Target: Transglycosylase SLT domain-containing protein from a Chloroflexota bacterium

Target sequence: MVLAEPRLREVLRAAGWPRSELDNAVTIAFHESRWNPRAINSDDPSGGSYGLFQINGWWKYFGEDEVGERFDPVLAVRPLYNARYALRIWRKSGWKPWSTKRFI

Starting nanobody (numbered sequentially, not by an antibody scheme): QVQLQESGGGLVQAGESLRLSCAASGGTLSGGASGWFRQAPGKEREFVASISSSGRTTYAMDFVKGRFTISRDNSKNTLYLQMNSLKPEDTAVYYCAAFLLVTEDGEEFFKPYWGQGTQVTVSS

Here is the predicted structure of the unmutated complex.
């Protein structure tokens, strides 16, 4: 089920996103998934893109070393899990992993 | 512009060994993760092995780990896959892949890159 914006903001706050970045995160998630936590783009043989932030499946293979936790694509359709993992990436690299940052 | 060039594929007999190489240009393999995937006839592309920026290795299955070894030579910016005790079921196109930090419009991004693939054929 696609999230409404107020519910998405609740998820982002619960995940620990800084208040200063909430508007940006809402915009990125819109352009990545249209706020659909079950969005999966599996046409990419590198591992696909998953959930609210369209996290690349490559994070399954190097996430523990790079951001302290392996990405689990099975959990990636859970809004809170996806938002938390996106925050781990964001804390390391900012919005660099998301080409949709051109909209913020 | 990042490019990945695979080499070392070919036709071998079961039980033989082969080493695949993947030379990178336009990007630094140690600055991200890289790895090997393969695609057998009639099957989807599947993960084989990867190596992280810090050198941590991951293998798809235990039996692959026992026969295949991934490594990276940072001085040559080259990724390797040593394949021992090859079996006919290892027949596939092998793809080098990397997830590297690049700069676009003054901003840094992690992006996936793929080689063109190299055919490995193992006859019985």
């Amino acid at each position: 089920m696609v999230l409404a914006e107020p519910r998405l903001r609740e998820v982002l706050r619960a995940a620990g996103w800084p208040r200063s970045e909430l508007d940006n995160a809402v915009t990125i998630a819109f352009h990545e998934s249209r706020w659909n936590p079950r969005a999966i783009n599996s046409d990419d043989p590198s591992g696909g893109s998953y959930g609210l932030f369209q996290i690349n499946g490559w994070w399954k293979y190097f996430g523990e070393d790079e951001v302290g936790e392996r990405f689990d694509p099975v959990l990636a359709v859970r809004p809170l899990y996806n938002a938390r993992y996106a925050l781990r990436i964001w804390r390391k690299s900012g919005w660099k992993p998301w080409s949709t940052k051109r909209f913020i | 512009q990042v490019q990945l060039q695979e080499s070392g594929g070919g036709l071998v007999q079961a039980g033989e060994s082969l080493r695949l190489s993947c030379a990178a240009s336009g990007g630094t393999l140690s600055g991200g993760a890289s790895g090997w995937f393969r695609q057998a006839p009639g099957k989807e592309r599947e993960f084989v092995a990867s190596i992280s920026s810090s050198g941590r290795t991951t293998y798809a299955m235990d039996f692959v780990k026992g026969r295949f070894t991934i490594s990276r030579d940072n001085s040559k910016n080259t990724l390797y896959l040593q394949m021992n005790s090859l079996k006919p079921e290892d027949t596939a196109v092998y793809y080098c892949a990397a997830f590297l930090l690049v700069t676009e419009d003054g901003e840094e991004f992690f992006k996936p890159y793929w080689g063109q693939g190299t055919q490995v054929t193992v006859s019985s």

All structures and outcomes here were computed predictions of the interface, and none was measured in a laboratory.

## Mutant 1: positions 54 and 56

The binder's CDR2 took two substitutions, Ser54 to Tyr and Arg56 to Lys. Ser54 had hydrogen-bonded to target Asp65, while Arg56 lay against that residue and formed a salt bridge with target Glu64. Predicted affinity hardly moved, so the starting design remained the incumbent. In a shifted pose, Tyr54 bonded to the backbone of target Asp65 and Lys56 made no salt bridge, so gains and losses may have cancelled.

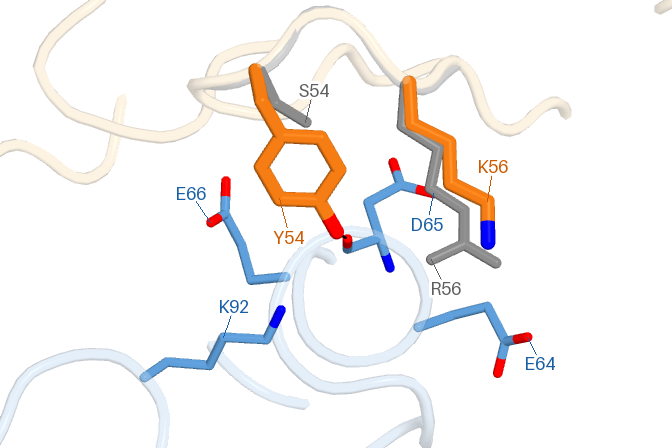
Ser54 to Tyr and Arg56 to Lys near target Glu64 and Asp65, with the old binder laid onto the new pose (old side chains gray, new orange, target residues blue). Here and below, any dashes link polar atoms that lie close in one sampled model; the description keeps to bonds found in a majority of the models.

## Mutant 2: positions 52 and 108

Ser52 to Val came with Glu108 to Asp. Ser52 had touched target Phe62 and hydrogen-bonded to Asp65, and Glu108 had paired with target Lys96. The pair was predicted to be harmless but was not kept. Val52 preserved the packing without the hydrogen bond, and Asp108 lost the salt bridge, perhaps for lack of reach.

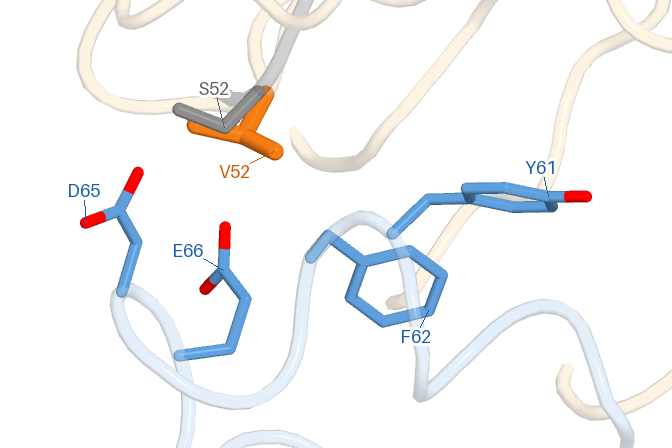
Ser52 to Val beside target Phe62 and Asp65.

## Mutant 3: position 107

Glu107 to Asn replaced a CDR3 residue that had formed a salt bridge with target Lys101. Predicted affinity increased, and this mutant became the incumbent. Asn107 had no lasting contact, while binder Phe110 gained one with target Trp59. The loop may have settled differently, but the contacts at 107 did not explain the gain.

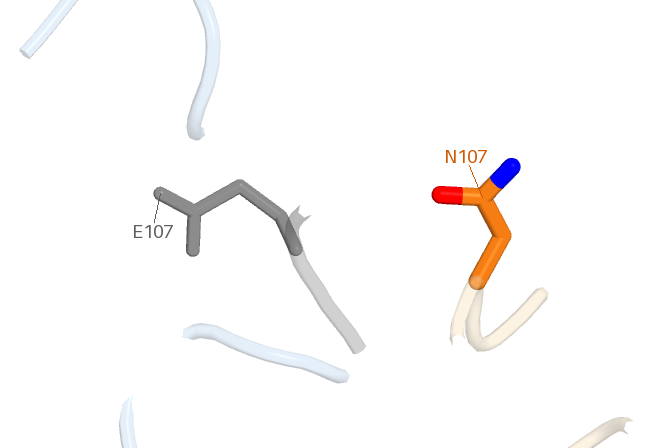
Glu107 to Asn, with the old binder laid onto the new pose and no target residue near enough to draw.

## Mutant 4: positions 50, 56, 110 and 112

This mutant combined Ser50 to Met, Arg56 to Gly, Phe110 to Tyr and Pro112 to Ala. On the target, Ser50 had grazed Tyr61, Arg56 had touched Asp65, Phe110 had sat among Trp59, Ile89, Pro97 and Trp98, and Pro112 had met Asp44 and Trp58. It scored below the incumbent and was dropped. No reliable pose emerged, leaving the cause unclear.

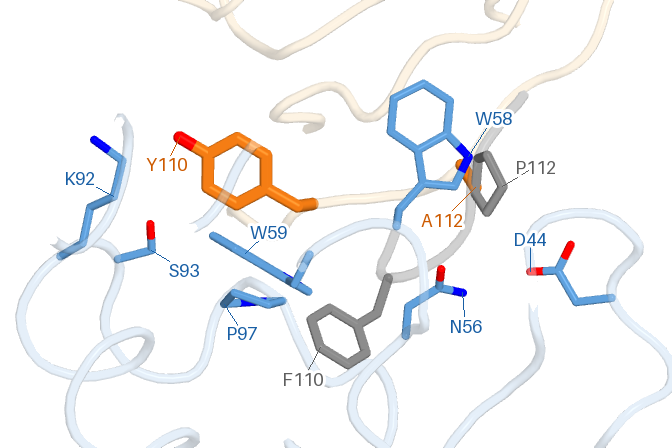
Phe110 to Tyr and Pro112 to Ala, laid onto the earlier pose near target Trp58, Trp59 and Pro97.

## Mutant 5: positions 52, 99, 109 and 112

The substitutions were Ser52 to Thr, Phe99 to Arg, Phe109 to Val and Pro112 to Phe. On the target, Ser52 had bonded to Asp65, Phe99 had covered Trp58, Trp59 and Phe62, Phe109 had brushed Pro97, and Pro112 had touched Asp44 and Trp58. The predicted effect was positive, and all four were carried forward.

The pose shifted, placing Phe112 against target Asn56, Trp58 and Trp59. Arg99 touched target Trp59 and hydrogen-bonded to Ser93, Val109 met target Ser99, and Thr52 met target Asp65 and Glu66. The backbones of binder Glu108 and Phe110 gained hydrogen bonds to target Lys101 and Lys96, respectively. The new ring plausibly took over the aromatic packing of Phe99, though no substitution was isolated.

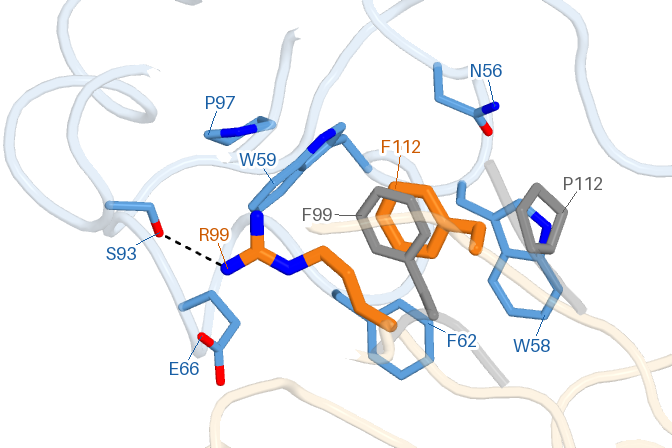
Phe99 to Arg and Pro112 to Phe around target Asn56, Trp58, Trp59 and Ser93.

## Mutant 6: position 109

Val109 to Ile enlarged a side chain resting on target Ser99. The predicted effect was neutral, and Val stayed. Ile made the same contact, suggesting that its extra carbon found little to cover.

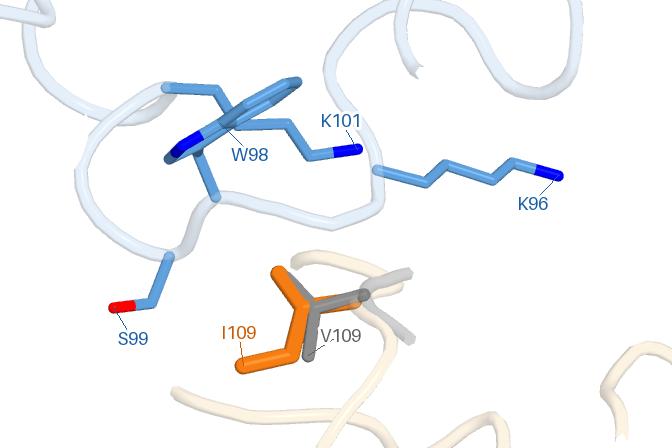
Val109 to Ile near target Ser99 and Lys101.

## Mutant 7: positions 52, 97, 104 and 113

Thr52 to Ala, Ala97 to Val, Glu104 to Pro and Tyr113 to Ser came together. Thr52 had touched target Asp65 and Glu66, Ala97 target Trp58, and Glu104, faintly, target Ser99; Tyr113 had no regular partner. The mutant was inferior by the score and was set aside. Ala52 no longer reached target Glu66, Val97 still met target Trp58, and Pro104 and Ser113 made no stable contact. Lost packing or a loop constrained by proline could have been responsible.

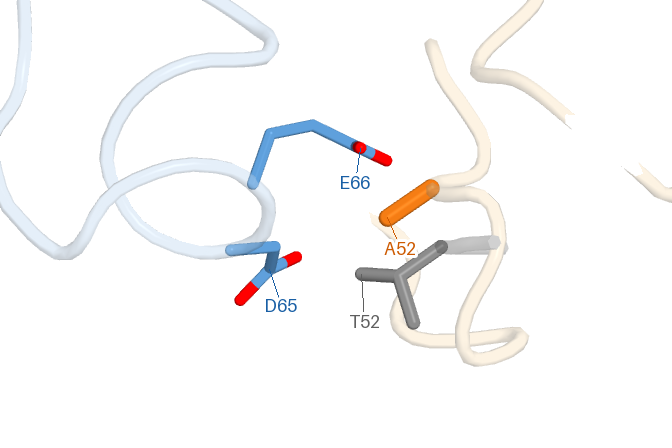
Thr52 to Ala beside target Asp65 and Glu66.

## Mutant 8: position 58

Binder Thr58 to Leu replaced a hydrogen-bond partner of target Asp65. The mutant scored level with the incumbent, which stayed. Leu58 only skimmed target Tyr61, so the bond appeared dispensable.

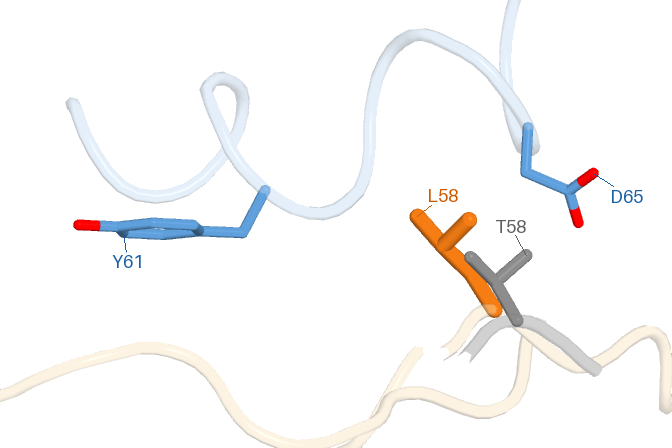
Thr58 to Leu near target Tyr61 and Asp65.

## Mutant 9: positions 108 and 112

Glu108 to Trp was paired with Phe112 to Tyr. Glu108 had made a salt bridge to target Lys96 and a backbone bond to Lys101, while Phe112 lay on target Asn56, Trp58 and Trp59. Predicted affinity was about unchanged, and neither was kept. Trp108 retained only the backbone bond, and Tyr112 preserved the ring's packing and added a hydrogen bond to target Trp59. Binder Arg99 gained a salt bridge with target Glu66, possibly offsetting losses.

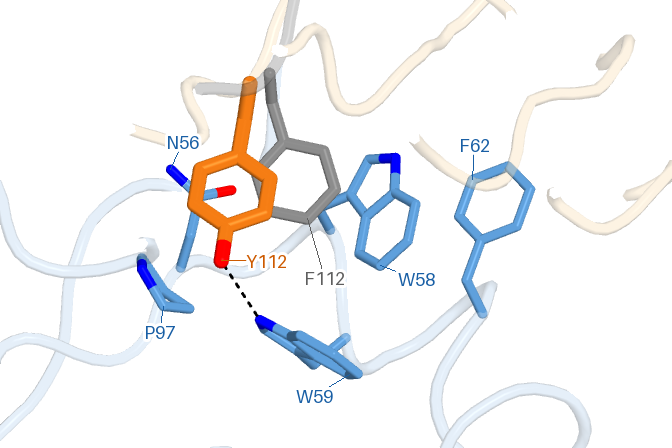
Phe112 to Tyr among target Asn56, Trp58 and Trp59.

## Mutant 10: positions 52 and 112

Thr52 to Tyr altered a contact with target Asp65 and Glu66, and Phe112 to Leu one with target Asn56, Trp58 and Trp59. Predicted affinity decreased sharply, and the incumbent stood. The binder could not be placed with confidence; crowding at 52 and loss of the ring at 112 were both possible causes.

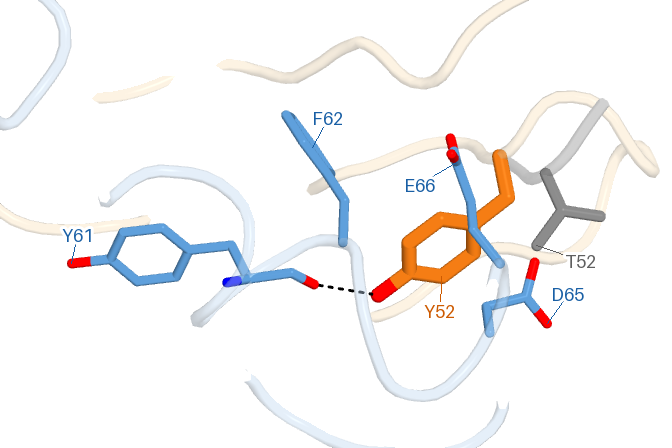
Thr52 to Tyr near target Phe62, Asp65 and Glu66.

## Mutant 11: positions 52, 101, 110 and 113

This mutant carried Thr52 to Ser, Leu101 to Val, Phe110 to Lys and Tyr113 to Gly. Thr52 had met target Asp65 and Glu66, Leu101 had grazed target Lys96, and Tyr113 had no consistent contact. Phe110 had lain against target Ser93, Lys96 and Pro97. The mutant scored far below the incumbent and was discarded. No dependable pose was found, but Lys110 may have traded useful packing for a positive charge beside target Lys96.

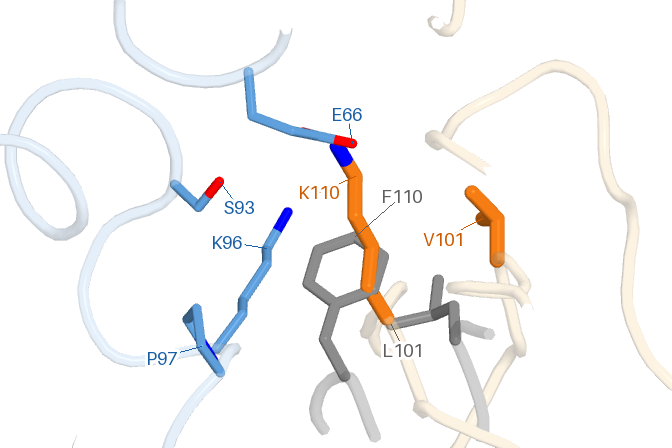
Phe110 to Lys and Leu101 to Val near target Ser93, Lys96 and Pro97.

## Mutant 12: positions 34, 53, 97 and 112

The substitutions were Ser34 to Arg, Ser53 to Asp, Ala97 to Gly and Phe112 to Met. On the target, Ser34 had brushed Phe62, Ser53 had bonded to Glu66 and Lys92, Ala97 had touched Trp58, and Phe112 had covered Asn56, Trp58 and Trp59. The set was predicted to be harmful and was not adopted. Asp53 lost its bonds, Arg34 and Gly97 made only glancing contact, and Met112 retained just target Trp58. Thinner packing and an acid near target Glu66 may both have contributed.

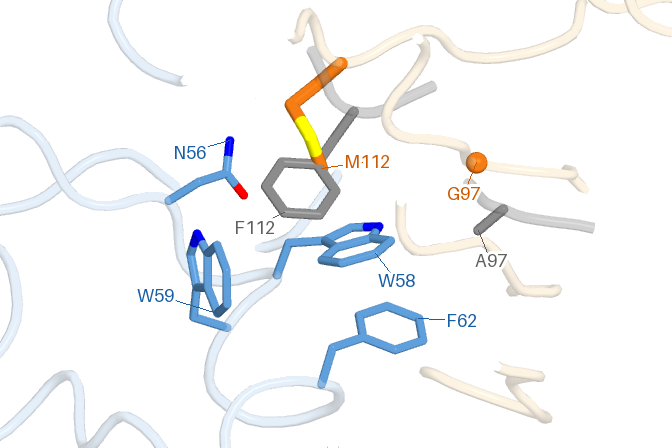
Phe112 to Met and Ala97 to Gly by target Trp58 and Trp59.

## Mutant 13: positions 101 and 112

Leu101 to Phe accompanied Phe112 to Met. Leu101 had lightly touched target Lys96, and Phe112 had rested on target Asn56, Trp58 and Trp59. The predicted effect was strongly negative, so the incumbent remained. The pose was uncertain. Every mutant that removed the ring at 112 had fared worse, which implicated it, although other substitutions were always present.

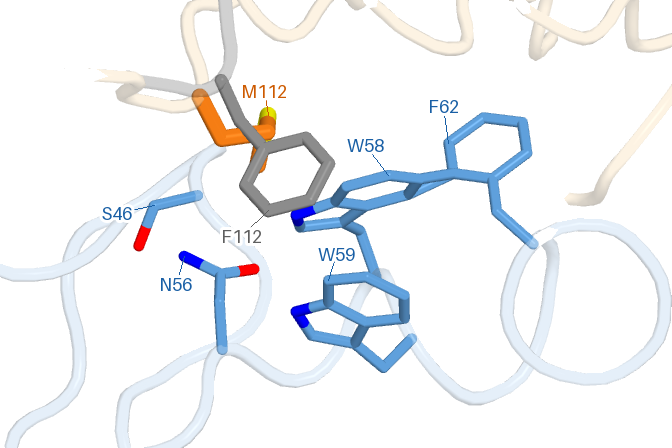
Phe112 to Met near target Asn56, Trp58 and Trp59.

## Mutant 14: positions 28 and 33

CDR1 received Thr28 to Ser and Ala33 to Leu. Thr28 had no persistent contact, whereas Ala33 touched target Phe62 and Glu66. Superior by the score, this mutant became the incumbent. Leu33 kept those contacts and reached target Trp59, which binder Arg99 no longer packed against. Ser28 remained unengaged, making the larger hydrophobic side chain the likelier, though unproven, cause.

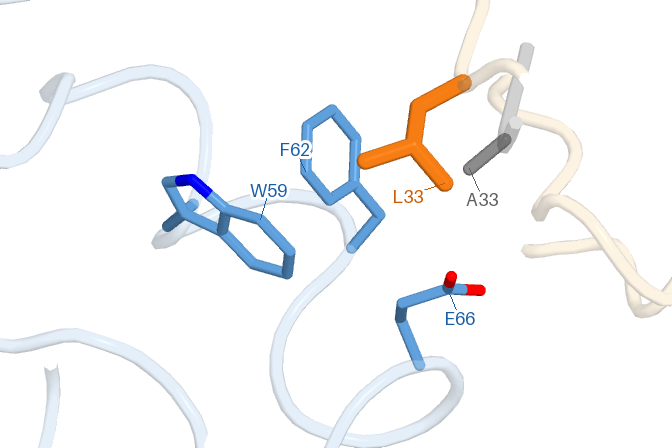
Ala33 to Leu against target Trp59, Phe62 and Glu66.

## Mutant 15: positions 52, 56, 108 and 110

Thr52 to Trp, Arg56 to Leu, Glu108 to Ser and Phe110 to Lys were combined. Thr52 had touched target Asp65 and Glu66, and Arg56 and Glu108 had formed salt bridges with target Asp65 and Lys96, respectively. Phe110 had lain on target Lys96 and Pro97. Predicted affinity decreased greatly, and none was retained. With no trustworthy pose, the cause stayed open, though a bulky 52 and Lys110 had each appeared in an earlier large loss.

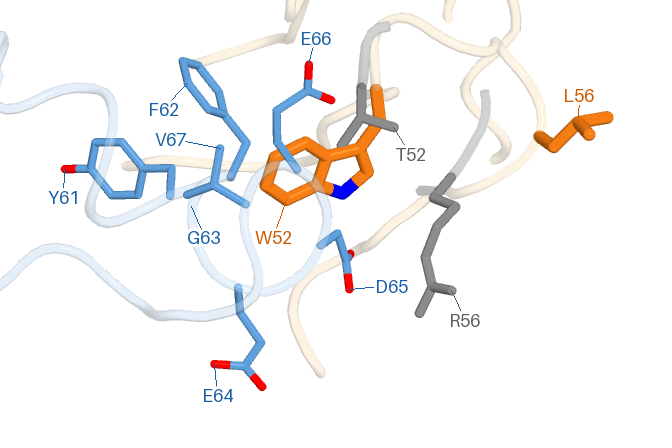
Thr52 to Trp and Arg56 to Leu, laid onto the earlier pose near target Glu64, Asp65 and Glu66.

## Mutant 16: positions 101 and 107

Leu101 to Ile came with Asn107 to Glu, a return to the starting residue. Leu101 had only grazed target Lys96, and Asn107 target Lys101. The pair was predicted to be helpful and was kept. Glu107 restored the salt bridge with target Lys101, Ile101 had no regular contact, and binder Phe110 gained packing against target Ser93. Since removing Glu107 had helped earlier, its value may have depended on the pose, or the gain may have come from Ile101.

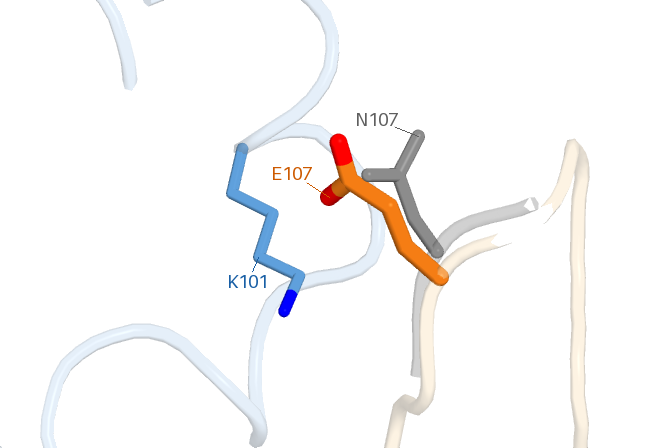
Asn107 to Glu beside target Lys101.

## The final design and what the predictions favored

Mutant 16 was the best design overall and scored far above the start. It carried Thr28 to Ser, Ala33 to Leu, Ser52 to Thr, Phe99 to Arg, Leu101 to Ile, Phe109 to Val and Pro112 to Phe.

Final sequence: QVQLQESGGGLVQAGESLRLSCAASGGSLSGGLSGWFRQAPGKEREFVASITSSGRTTYAMDFVKGRFTISRDNSKNTLYLQMNSLKPEDTAVYYCAARLIVTEDGEEVFKFYWGQGTQVTVSS

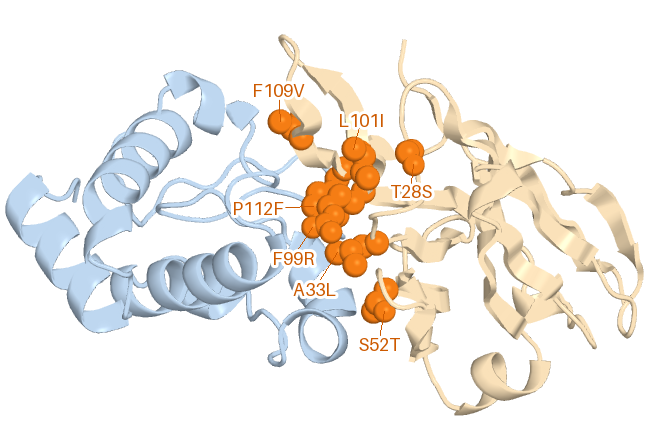
The final complex, with the target pale blue, the binder pale orange and side chains that differ from the start as orange spheres.

The predictions favored hydrophobic cover for the target's helical aromatic patch of Trp58, Trp59, Tyr61 and Phe62. The binder supplied Leu33 and an aromatic ring at 112 (Phe, with Tyr tolerated), supported by Ala97 and framework Phe37, Phe47 and Trp114.

Along target Lys96 to Lys101, they favored a CDR3 with backbone hydrogen bonds, Phe at 110 and Val or Ile at 109. Binder Glu107 and Glu108 complemented the lysines, though neither salt bridge appeared essential. Facing target Asp65 and Glu66, small residues such as Thr52 and Ser53 suited CDR2.

The features to avoid, all inferred from combined substitutions, were a bulky aromatic at binder position 52, Lys at 110, Leu or Met in place of the ring at 112, and possibly an acid at 53.